The target, an archaeal protein of the 6-pyruvoyl tetrahydropterin synthase family: MEHMIEIDGWSTGLRFSACHILLRHDKCSRLHGHSYCIHLRIRGDLGKDEMLLDFSRIKRFLREMAGELDHMTLIPTENSEIIIKNDEEKRNVMVDMNGKVYVFPRMDVIFLPISTTTVEEMSAYLLHRLLEEFEFPPNVKVVEIGLEEGPGQGGWTSRTIAE

The starting design, a 90-residue minibinder: MTLEEVLEFMPDPEVRRDLQRIVEKAREKAKKGEDNEKNEDELAEEIVKVARKSGGEEMKRFLRQLAGAASARGAKLLKKALIKALRRLR

The site on the target combines a strand surface (Ile84 to Asn86, Val93, Val109 to Phe111), nearby loops, and helices rich in charged residues (Glu64, Glu68, Arg106, Arg129, Glu132, Glu133). The binder initially met it mainly through its N-terminus and helices 1, 4 and 5. Nothing here was measured: both structures and outcomes are computed predictions.

The first variant carried R64Q, and its predicted effect on affinity was beneficial. In binder helix 4, Arg64 had formed a salt bridge with the target's Glu68 but sat near the like-charged Arg129. Neutral glutamine gave up the bridge and hydrogen-bonded to Arg129, a trade that may have helped in this setting. The variant became the incumbent, the best design so far.

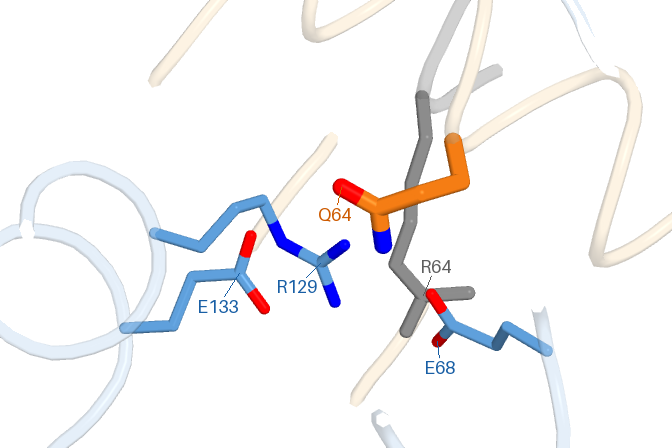
R64Q beside target Glu68, Arg129 and Glu133, with the old side chain gray, the new one orange and target residues blue. Only one of the repeated predictions is pictured each time, with dashes for its possible hydrogen bonds; the text goes by what most predictions agree on, which may be fewer bonds.

As far as modelled binding went, M10A/R73K/K79R was detrimental. Binder positions 73 and 79 kept their salt bridges to target Glu78 and Glu132, while Ala10, in a loop, gained a backbone hydrogen bond to target Arg106. Nearby, however, binder Glu8 lost its bridge to target Lys90 and Phe9 lost touch with Arg106. That disturbance may have been the cost, though no single mutation can be blamed.

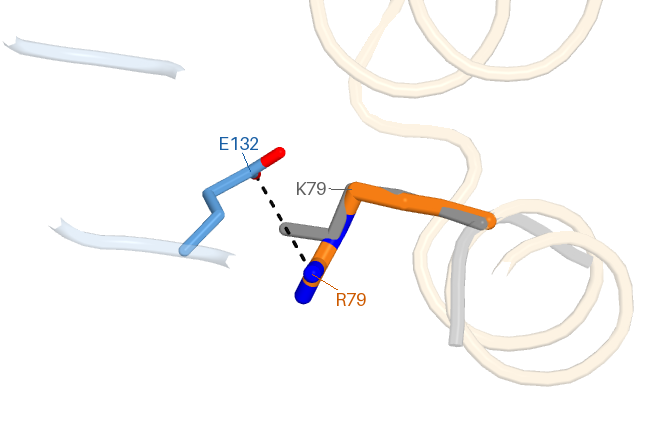
K79R beside target Glu132.

For binding to the target, E58A/Q65K/S71D was predicted to be severely detrimental. The model could not place this variant with confidence, so only the old contacts offer clues. Along binder helix 4, Glu58 had rested against target Met107, Gln65 had hydrogen-bonded to Arg106 and the Phe111 backbone, and Ser71 to His128. A lysine near Arg106 would invite repulsion, but that is only one possible cause.

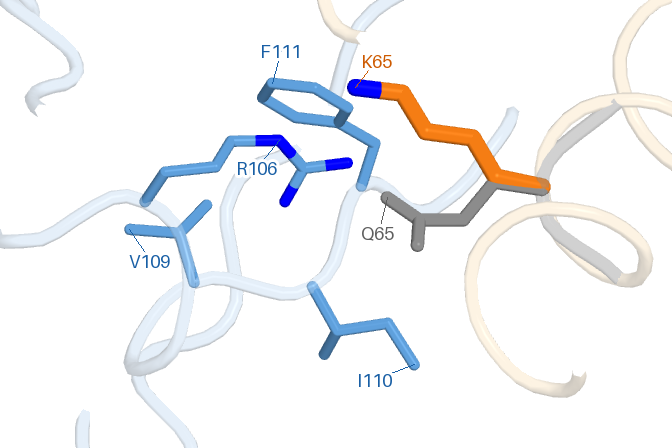
Q65K, laid onto the earlier design's pose, with target Arg106, Val109, Ile110 and Phe111.

Computationally, the binder carrying G68D bound more favorably than the incumbent. Gly68 in helix 4 had only grazed the target's Pro113. Aspartate reached both Pro113 and Tyr125 and hydrogen-bonded to the tyrosine. Filling that space apparently outweighed a like charge near target Glu133 and the loss of salt bridges from binder Arg73 and Arg90. G68D was carried forward.

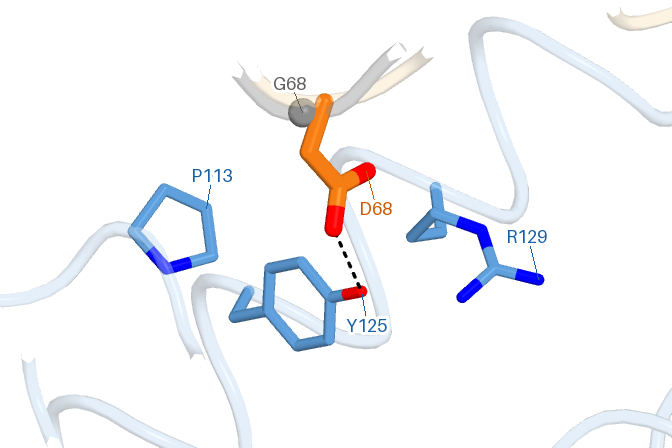
G68D with target Pro113, Tyr125 and Arg129.

Once E8D/Q65E/K79S was in the sequence, predicted affinity was higher. In binder helix 1, the shorter Asp8 kept the salt bridge to target Lys90 and added a side-chain hydrogen bond to Asn86. Binder Glu65 turned a hydrogen bond with target Arg106 into a salt bridge, preserving the contacts with Ile110 and Phe111. Ser79 in helix 5 surrendered the bridge to target Glu132, while binder Arg90 regained its bridge to target Glu64. The acids look well matched to their basic neighbors, but the credit is shared, and all three mutations entered the incumbent.

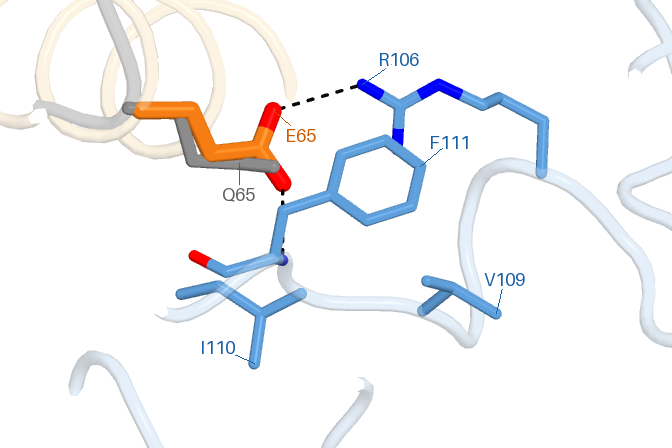
Q65E with target Arg106, Val109, Ile110 and Phe111.

Modelling of D8T/R61K/R90S showed a large loss in binding relative to the incumbent, and no reliable placement. Threonine lacks the charge that paired binder Asp8 with target Lys90, and serine cannot replace the salt bridges from the binder's terminal Arg90 to target Glu64 and Glu68. Lysine stays positive but offers fewer hydrogen-bond donors than Arg61 of helix 4, which had engaged the backbone of target Gly67 and Glu68. Any of these could have mattered.

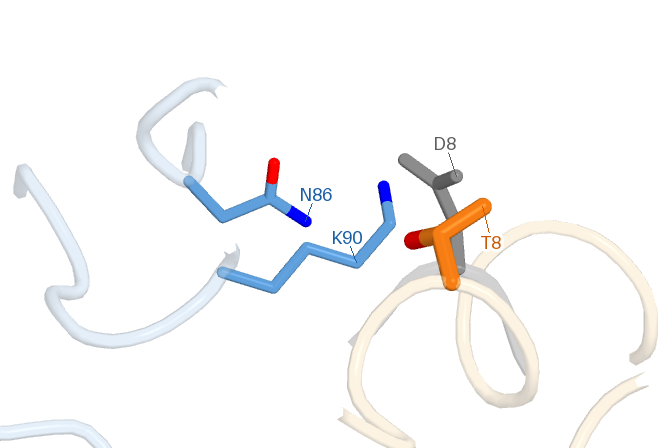
D8T, laid onto the earlier design's pose, with target Asn86 and Lys90.

The next variant carried R73K alone, with essentially no effect on affinity expected. This helix 4 position had lost its bridge to target Glu78 when G68D arrived, and neither arginine nor lysine now made lasting contact. The incumbent stayed.

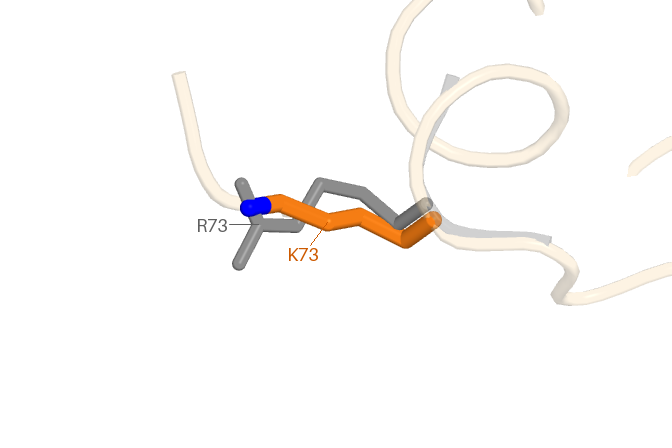
R73K, with no target residue close enough to draw.

As far as predicted binding was concerned, D35A/D41N/R73K was neutral. Binder position 35 lies in a loop and 41 in helix 3, and like 73 they had no persistent target contact before or after. That probably explains why removing two negative charges mattered so little. None of these mutations was adopted here.

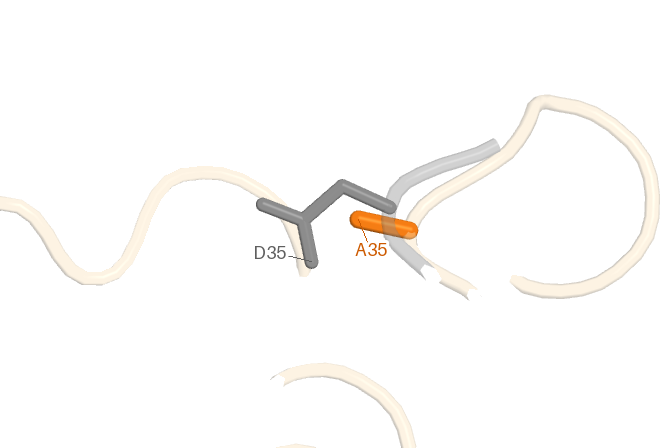
D35A, with no target residue near enough to be shown.

For binding to the target, R87K was neutral in the model. From binder helix 5, lysine made the same hydrogen bond to the backbone of target Glu133 as arginine had, suggesting that either long donor can serve. The incumbent kept Arg87.

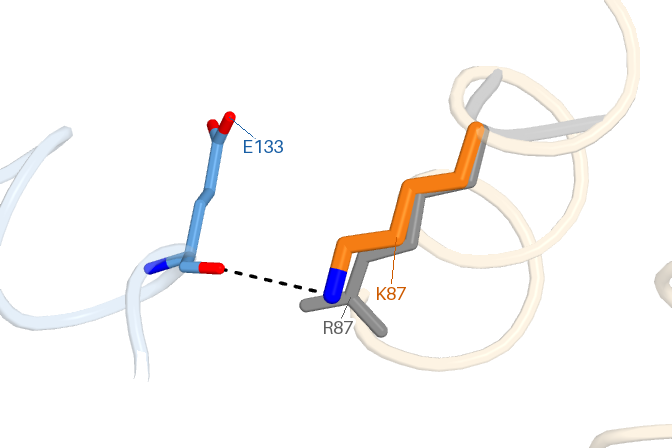
R87K beside target Glu133.

The binder carrying F9A/E58D/F62L was computed to bind far less favorably than the incumbent, and yielded no trustworthy complex. Phe9 in helix 1 had nestled among the target's Ile84, Lys85, Asn86, Val93, Arg106 and Phe111, a pocket that alanine's methyl group could hardly fill. In helix 4, E58D shortened the side chain beside target Met107, and Phe62 had only brushed Arg106. Losing the Phe9 ring is the likeliest cause, though it was not tested alone.

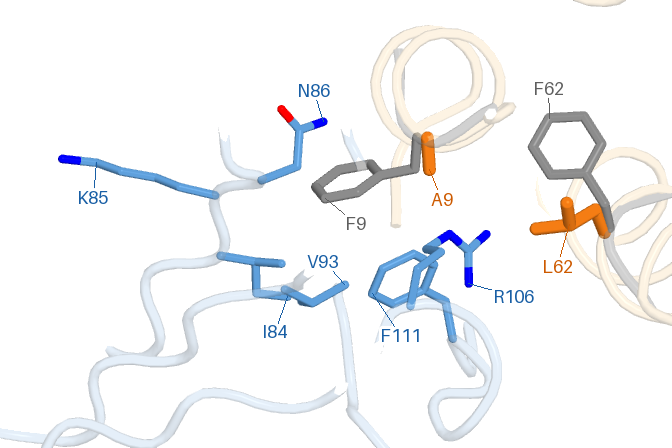
F9A and F62L, laid onto the earlier design's pose, with target Ile84, Lys85, Asn86, Val93, Arg106 and Phe111.

With R61E in the sequence, expected affinity was far lower, and the model found no convincing way to seat the binder. Arg61 had lain against the target's Met72 and Ile110 while hydrogen-bonding to the Gly67 and Glu68 backbone. Glutamate is shorter, cannot donate those bonds, and would bring negative charge toward an acidic neighborhood. Here the loss belongs to a single mutation.

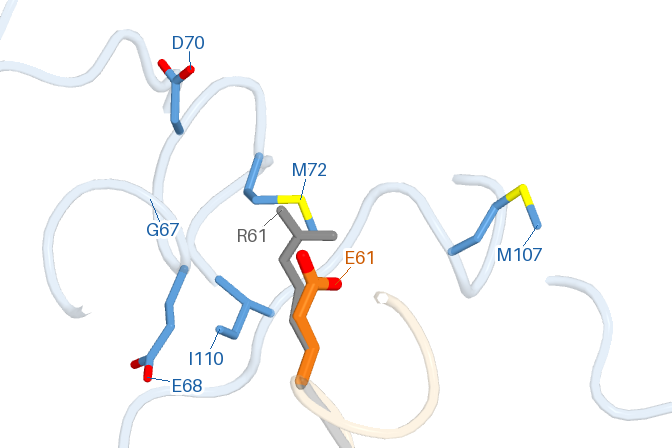
R61E, laid onto the earlier design's pose, with target Gly67, Glu68, Asp70, Met72, Met107 and Ile110.

For P11E/R16Y/E65L, the predicted result was a large loss in binding against the incumbent. Binder Pro11, in a loop, and Arg16, in helix 2, had both leaned on target Lys90; Glu11 only skimmed that loop and Tyr16 made no steady contact. Leu65 still touched target Phe111 but lost the hydrogen bond to its backbone, the Ile110 contact and the Arg106 salt bridge. A purely hydrophobic side chain seems a poor substitute there, though the other mutations may have contributed.

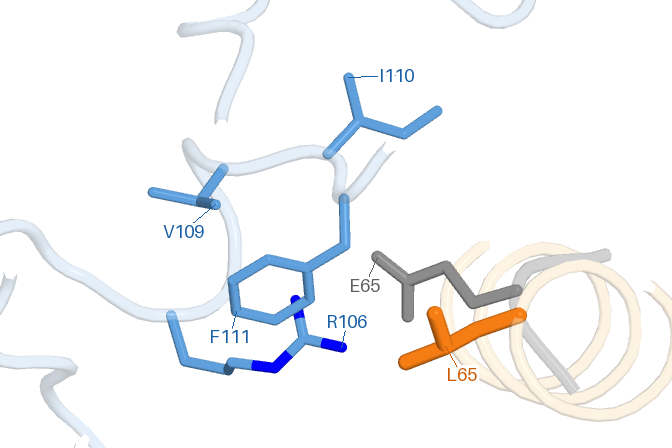
E65L with target Arg106, Val109, Ile110 and Phe111.

Next came V6L/D41N/Q64R, whose modelled effect on affinity was beneficial. In binder helix 1, the longer Leu6 reached target Phe111, which valine had not steadily touched. Asn41 remained out of contact. The restored Arg64 formed salt bridges with target Glu68 and Glu133, despite still lying near Arg129, and binder Arg61 moved its hydrogen bonding to the target's Met107 backbone.

Why did arginine return after glutamine had beaten it? Its surroundings had changed: binder Asp68 now sat one helical turn away and might offset its charge. Alternatively, Leu6 may have supplied the gain. The variant cannot separate these explanations, and it became the incumbent with all three mutations.

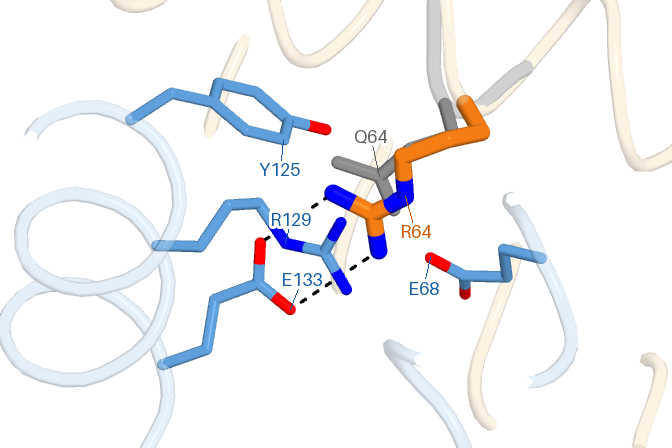
Q64R with target Glu68, Tyr125, Arg129 and Glu133.

As far as binding the target went, E65Y was predicted to be detrimental. Tyrosine still lay against target Ile110 and Phe111 and hydrogen-bonded to the Val109 and Phe111 backbone, but it could not form a salt bridge with Arg106. Binder Glu58 took up that pairing, while Phe9 lost its backbone hydrogen bond to Arg106. The result suggests that an acid at 65 is worth more than a ring.

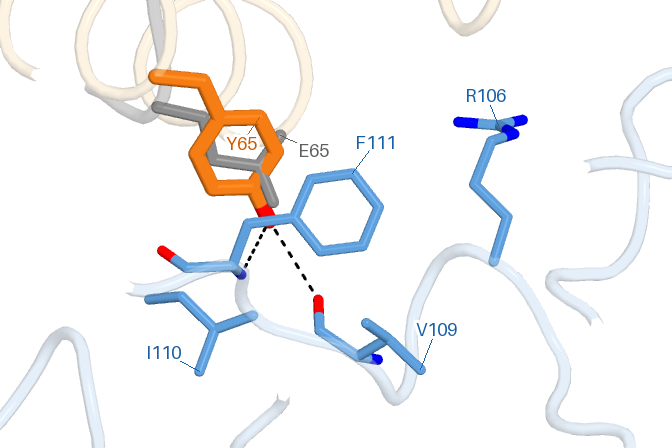
E65Y with target Arg106, Val109, Ile110 and Phe111.

For computed binding, A72L was neutral. Ala72 in helix 4 already touched the target's Pro113, and leucine extended the contact to Glu78. There was evidently room for a larger side chain, but the extra contact brought no clear reward, and alanine stayed.

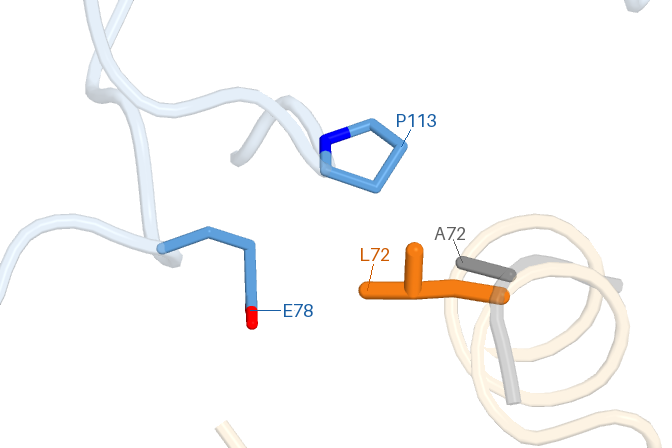
A72L with target Glu78 and Pro113.

Computationally, the binder carrying F9L/E58F/E65W bound much less favorably than the incumbent. Leu9 no longer reached target Val93 or Arg106, and neighboring Asp8 lost its Lys90 salt bridge and side-chain hydrogen bond to Asn86. Binder Phe58 touched target Arg106 as well as Met107. Trp65 covered target Val109 to Phe111 but gave up the polar bonds of glutamate. The added aromatic surface apparently could not make up for these losses.

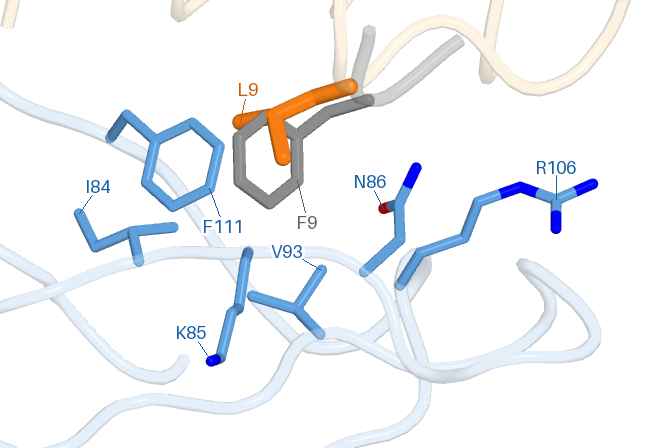
F9L with target Ile84, Lys85, Asn86, Val93, Arg106 and Phe111.

Once F9L/E58M/R87M was introduced, predicted affinity was lower. Leu9 again missed target Val93 and Arg106, this time Ile84 too, and binder Asp8 lost the same side-chain bonds. Met58 lay against target Arg106 and Met107, while Met87 could not keep the hydrogen bond to the Glu133 backbone. The pattern shared by both Leu9 variants hints that phenylalanine also holds Asp8 in position, although neither isolates F9L.

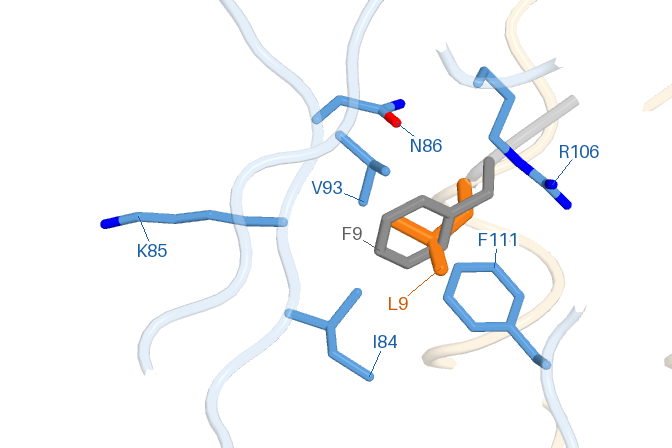
F9L shown among target Ile84, Lys85, Asn86, Val93, Arg106 and Phe111.

The best design overall was the incumbent established by V6L/D41N/Q64R. It differed from the start by V6L/E8D/D41N/Q65E/G68D/K79S, with position 64 back at arginine. It was predicted to bind far better than the starting design, with a confidently modelled interface.

The final sequence: MTLEELLDFMPDPEVRRDLQRIVEKAREKAKKGEDNEKNENELAEEIVKVARKSGGEEMKRFLRELADAASARGAKLLSKALIKALRRLR

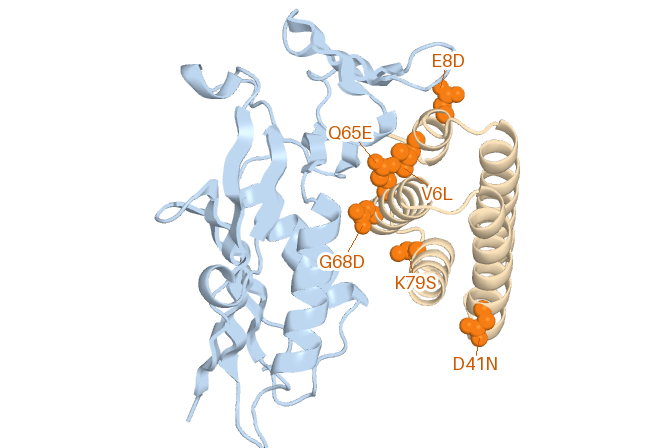
The whole final complex, with the target pale blue, the binder pale orange and side chains that differ from the start as orange spheres.

For this target, the predictions favor a hydrophobic anchor flanked by well-matched polar groups. In binder helix 1, that means phenylalanine at 9 in the pocket lined by target Ile84, Val93 and Phe111, an acid at 8 facing Lys90, and possibly leucine at 6 against Phe111. In helix 4, they favor arginine at 61 to reach the target's backbone, glutamate at 65 to pair with Arg106, and aspartate at 68 to meet Tyr125. The choice of arginine or glutamine at 64 appears to depend on context. Either arginine or lysine served at 87, and the substitutions tried at 35, 41, 72 and 73 made little difference.

The clearest things to avoid, by these predictions, are an acid at binder position 61 and tyrosine in place of Glu65. Shrinking Phe9, putting lysine, leucine or tryptophan at 65, and removing the charges at 8 and 90 also accompanied predicted losses, though only in combination with other mutations.